# Fitting a minibinder to a putative acetyltransferase

Alanine offers a partner little to grip, while aspartate is costly to bury unpaired. A site on a putative acetyltransferase from Pseudomonadota presents both, along with a few larger nonpolar side chains, so a binder must pack closely while accommodating charge. All structures and changes in binding described here come from computation, not from experiment.

Target sequence: MRRRRARPDDIAAVHAIYVDGSVIPYLGHDSMPLADFRPIFDRMLDDGDLHVIEIDRTVAGFCKTGRQHGRCAHVAHLGPLAIASAFQGRGAGRAMVAEVIAELEAAGVTRIELQAEADNRGGLAFYERMGFHREGVQRFAYKRGSEDAPVDEVMMVRFVGPLAVHNPNFPDDATETPR

Starting binder, 68 residues: MTDEEKAKELFRERFGDKADEFELEPYEEPTGNKYFAFYRRDEKGKVTNVVALASSPDSDPKFIAENN

Predicted structure:
Amino acid sequence: MRRRRARPDDIAAVHAIYVDGSVIPYLGHDSMPLADFRPIFDRMLDDGDLHVIEIDRTVAGFCKTGRQHGRCAHVAHLGPLAIASAFQGRGAGRAMVAEVIAELEAAGVTRIELQAEADNRGGLAFYERMGFHREGVQRFAYKRGSEDAPVDEVMMVRFVGPLAVHNPNFPDDATETPR
Amino acid sequence: MTDEEKAKELFRERFGDKADEFELEPYEEPTGNKYFAFYRRDEKGKVTNVVALASSPDSDPKFIAENN
């Protein structure tokens, strides 16, 4: 697995991952043709921190991050991200997110945030295994065009570096009673 | 046969007569990798399905994404 910055000519590979039925219910846009994906993809590129992962010279996933500014410069946002269906269930998502977390920590980030749909049970469980915890809920914040009602977004957070001791499951708290 | 013709054949093999409901949007990367997006719209004009195949200079087209 090799992680690199996305390039403009990755658009078709990223589109294919984006619109797959295993992925698109948990991303920010309804399904669309490649031509309609271009402004979405260009915005992800222009925000500066879109990466792809390659497995056997095939684009197998993507992950965008965004660094906050000013007094929030210690905070990064994670997403959108996905793994191509052919590469799911093989540890690629874990490896990708682990590398991203390590890079963000090395860059001085201490708080990493994301939103996951309340009905995205697999995604919520995945982020919990990656050391994220639930911090709150944005009610009715997300709506798929295929559905009549909006869904909630779960706010998830992982602390790293000097703040890592504040994660609920930090090992140094092993002698404390459950809270 | 071209990779586009092969992709159309594979698509029709899987979708039968429903294949006629789809439009094809091809794309070629500078590397020679090719992408074939088949999509259709409902009666309101909303895209409901996108199915993608990809090929490379070294490989025939294969399905890489499906939302049907």

The binder's strands and loops face target helical residues, including A12, A16, V19 and L34, and loop residues D20, G21 and S31 to P33. Each variant is built on, and compared with, the best design so far, called the baseline.

## 1. Y35L

Binder Y35, on strand 2, rests against target A12, H15, A16 and L34 and hydrogen-bonds to H15. Leucine here is predicted to diminish binding sharply. No reliable pose emerges, perhaps because leucine cannot cover the helix as a broad ring does. Y35 stays.

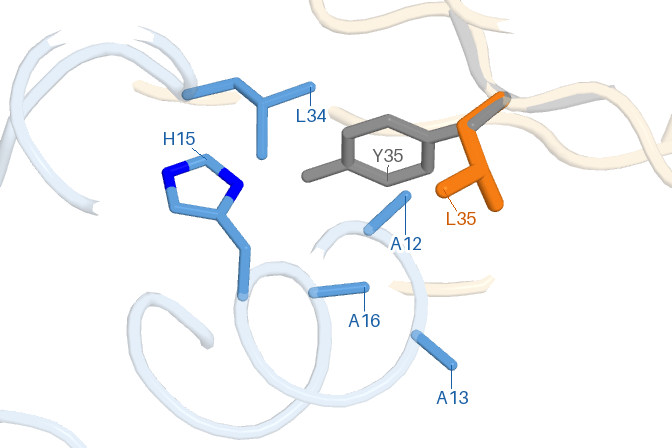
Y35L laid onto the baseline pose near target A12, H15, A16 and L34, with the old side chain gray, the new one orange and target residues blue. Dashes in these pictures mark polar contacts in a single prediction; the text follows the consensus of the predictions, so the two can differ.

## 2. T31S

Binder T31 lies in a loop with no lasting target contact. The mutation is predicted to boost binding and enters the baseline. Serine makes no steady contact either, but binder K46 gains a salt bridge to target D30, while binder P30 leaves target D9. Any benefit is probably indirect, through the loop's conformation.

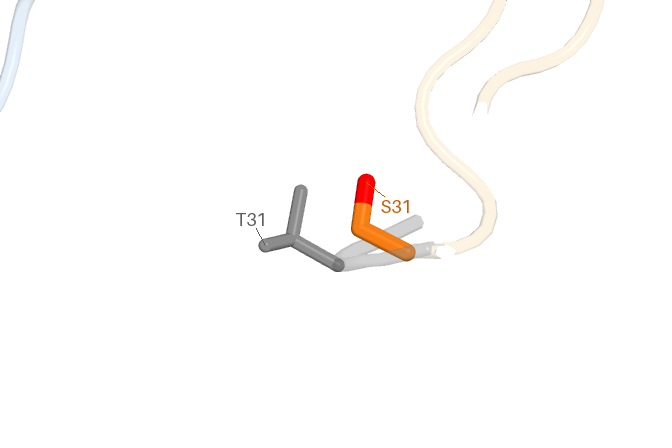
T31S, with no target residue close enough to draw.

## 3. V47L

In a binder loop, V47 lies against target S31, M32 and P33. Lengthening it is predicted to diminish binding, so valine stays. The pose shifts: leucine meets target V19, binder Y27 and E29 engage target R38, and binder E25 loses its contacts with target P33 and L34. The new contacts apparently fail to repay those lost.

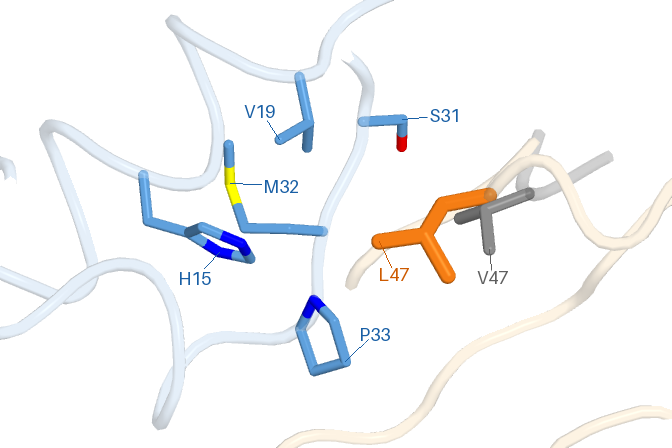
V47L, with the old binder laid onto the new pose near target V19, S31, M32 and P33.

## 4. A52V

Binder A52, on strand 3, has no consistent contact with the target. Valine is predicted to boost binding and is carried forward. It reaches target A16, plausibly filling space that a methyl group leaves empty. Binder P30 regains target D9, and binder Y35 picks up target A13 while losing H15 and its hydrogen bonds to the helix.

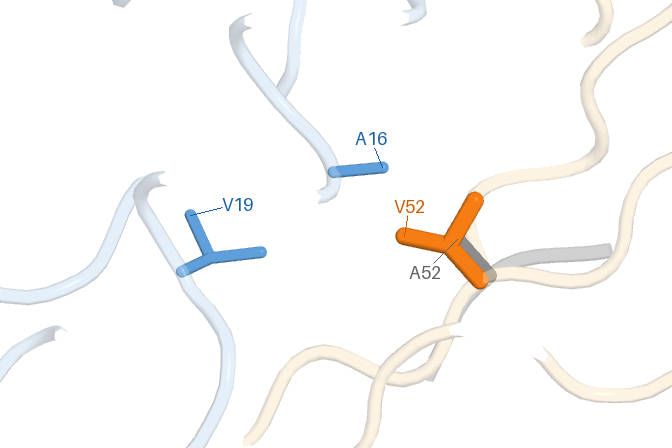
A52V beside target A16 and V19.

## 5. Y35F/V47L/D60E

Binder Y35 now covers target A12 and A13, V47 meets target S31 to P33, and loop residue D60 has no steady contact. Together the mutations are predicted to boost binding, and all join the baseline.

Phenylalanine keeps the ring's packing, leucine touches target S31 and M32, and E60 remains unengaged. Binder Y39 gains a hydrogen bond to the backbone of target L34, while binder K46 loses one to target G145. The hydroxyl at position 35 seems dispensable here, but no single mutation can be credited. Since V47L fared worse alone on an earlier baseline, its effect may depend on context.

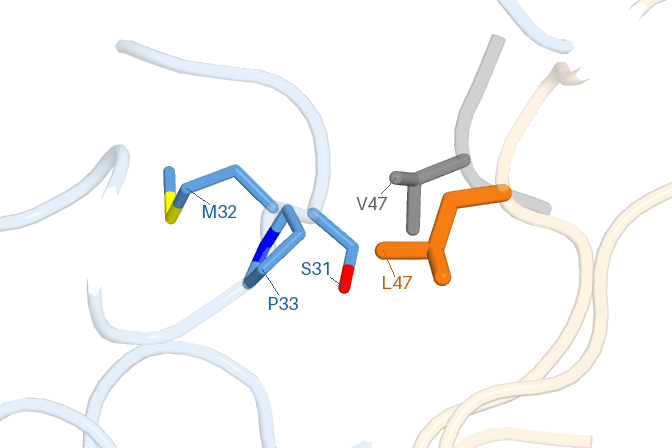
V47L beside target S31, M32 and P33.

## 6. E66Y

The backbone of binder E66, on strand 4, hydrogen-bonds to target D20 and G21. Tyrosine is predicted to diminish binding and is not kept. Those bonds persist, and binder N67 trades packing against target G21 for a hydrogen bond to target S31. These contacts offer no clear explanation.

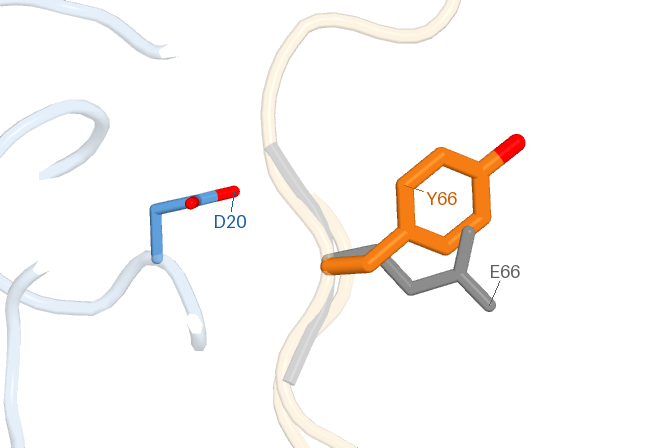
E66Y beside target D20.

## 7. E29Y/Y39M/A65Y

Binder E29 sits near the like charge of target D10, Y39 touches target P33 and bonds to the L34 backbone, and A65 nestles against target A16 and D20. The combination is predicted to diminish binding severely, leaving the baseline unchanged. The model finds no dependable pose. Crowding by tyrosine at position 65 is plausible, but the mutations cannot be separated.

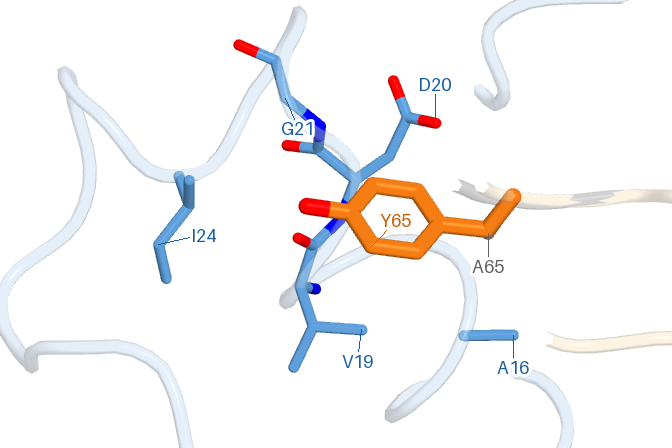
A65Y laid onto the baseline pose near target A16, V19, D20, G21 and I24.

## 8. A65V

This variant alters only binder A65, the strand 4 residue facing target A16 and D20. Even this small enlargement is predicted to diminish binding greatly, so alanine remains. Valine touches the same residues, but binder I64 loses target A16 and binder E66 loses its backbone bond to target D20, despite new contacts from binder K46 and L47. A branched side chain probably props the strand away from the helix.

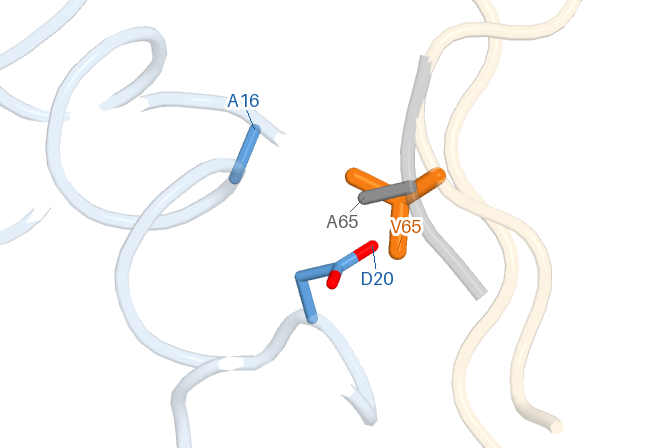
A65V beside target A16 and D20.

## 9. E25D

Binder E25, on strand 1, touches target L34 and hydrogen-bonds to the backbone of L34 and A35. Shortening it is predicted to leave binding essentially unchanged, and the baseline stands. Aspartate only grazes target L34, suggesting that those hydrogen bonds contribute less than their presence implies.

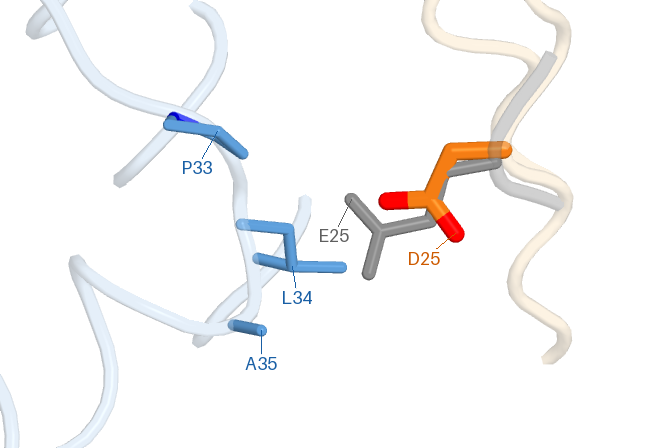
E25D beside target P33, L34 and A35.

## 10. E25I/E29D/L47V

Binder E25 bonds to target L34 and A35, E29 lies near target D10, and L47 rests on target S31 and M32. This set is predicted to diminish binding and is discarded. Isoleucine finds no steady partner, aspartate skims target D9, and valine contacts target S31 to P33. Binder Y27 loses target I11, although binder Y39 gains target H15 and binder K46 pairs with target D30. Lost packing may matter, but no mutation is isolated.

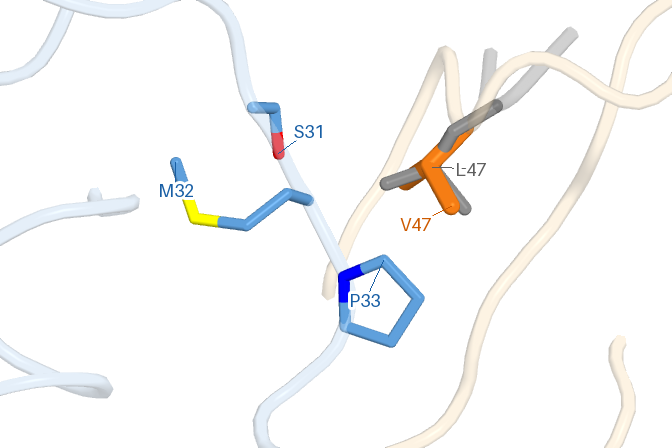
L47V beside target S31, M32 and P33.

## 11. L47K

Binder L47 supplies nonpolar contact to target S31 and M32. With lysine in its place, the variant is predicted to diminish binding steeply and is dropped. No trustworthy pose remains. Both valine and leucine can occupy this position, so the likely cost is placing a charge against a largely nonpolar loop.

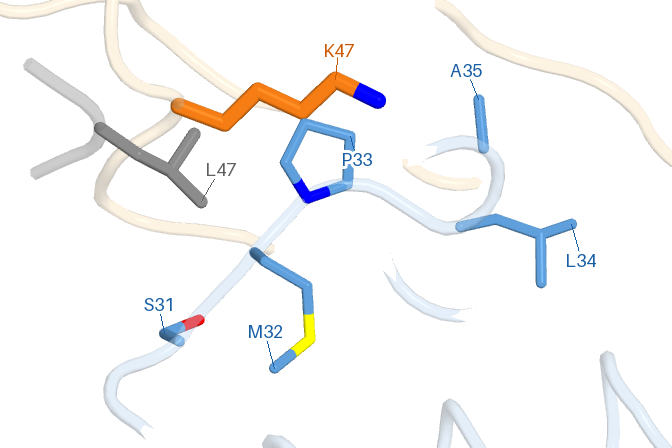
L47K laid onto the baseline pose near target S31, M32, P33, L34 and A35.

## 12. F35T/D58N/N67L

Binder F35 covers target A12 and A13, loop residue D58 brushes target R57, and N67 leans on target G21. Changing them together is predicted to diminish binding drastically, and none is retained. The pose becomes uncertain. Losing the ring would fit the Y35L result, though the other mutations may contribute.

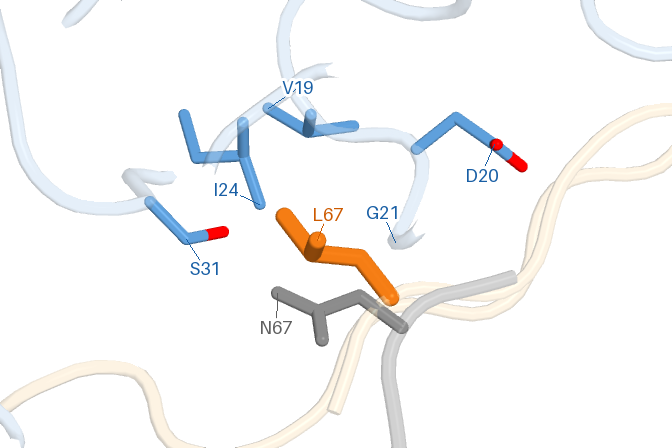
N67L laid onto the baseline pose near target V19, D20, G21, I24 and S31.

## 13. Y39D

On strand 2, binder Y39 contacts target P33 and hydrogen-bonds to the backbone of target L34. Aspartate is predicted to diminish binding, so tyrosine stays. Contact with P33 survives, but the hydrogen bond disappears and binder N67 leaves target G21. A short, charged side chain probably lacks both the reach and the flat surface that suit this proline-containing segment.

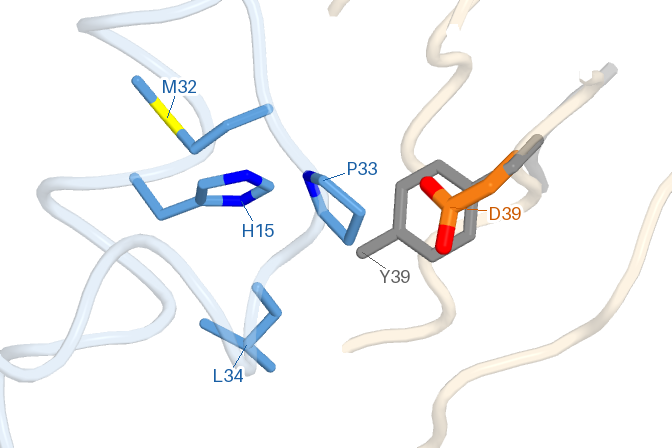
Y39D beside target H15, M32, P33 and L34.

## 14. Y27E

Binder Y27, on strand 1, spans target I11, A12 and L34. The mutation is predicted to diminish binding, and the baseline holds. Glutamate still touches A12 and L34 but misses I11, while binder Y39 gains target H15. A carboxylate is likely a poor substitute for a ring on this nonpolar patch, particularly with target D9 nearby.

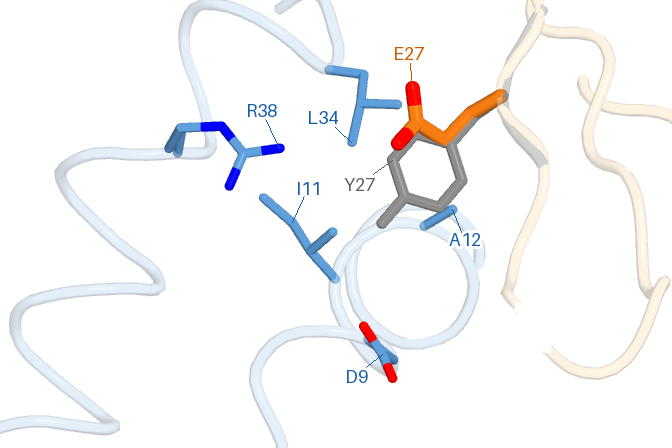
Y27E beside target D9, I11, A12, L34 and R38.

## 15. E66V

Binder E66 holds target D20 and G21 through its backbone. Valine is predicted to diminish binding and is not adopted. As with tyrosine, these bonds survive, and binder N67 now bonds to the backbone of target V19. The contacts again leave the preference for glutamate unexplained.

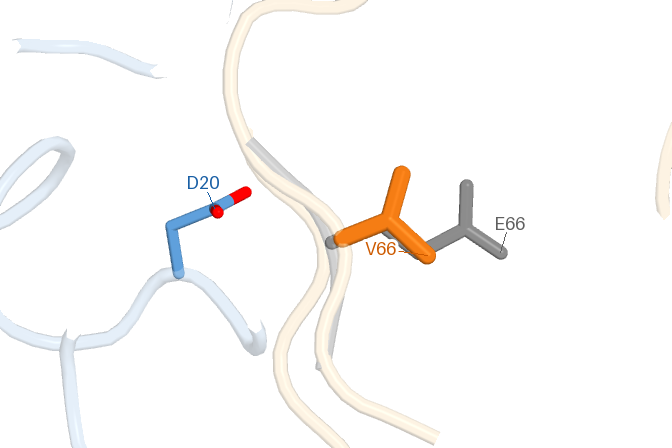
E66V beside target D20.

## What the target favors

The best design is variant 5, which carries T31S, Y35F, V47L, A52V and D60E. It has a confidently modelled interface and is predicted to bind far better than the starting design.

Final sequence: MTDEEKAKELFRERFGDKADEFELEPYEEPSGNKFFAFYRRDEKGKLTNVVVLASSPDSEPKFIAENN

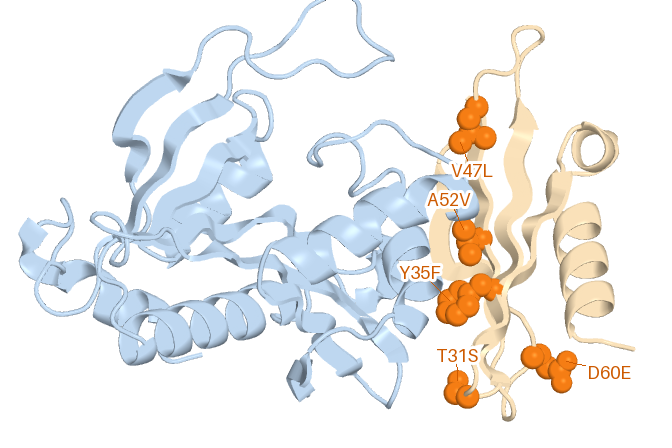
The final complex, with the target pale blue, the binder pale orange and side chains that differ from the start as orange spheres.

The predictions favor nonpolar packing matched to the available space. Aromatic rings suit binder position 27 over target I11, A12 and L34, position 35 over target A12 and A13, and position 39 against target P33. Around target A16, valine is favored at binder position 52 but alanine at 65, where a small side chain appears to let binder I64 pack and the E66 backbone reach target D20. Binder V50 covers target V19, although no variant tests it.

Binder position 47 is best kept aliphatic against target S31 and M32, with the choice of valine or leucine seemingly dependent on context. Glutamate is preferred to tyrosine or valine at 66, serine is preferred to threonine at 31, and either acid serves at 25. The predictions argue against removing the ring at 35, enlarging 65, placing acids at 27 or 39, or putting lysine at 47.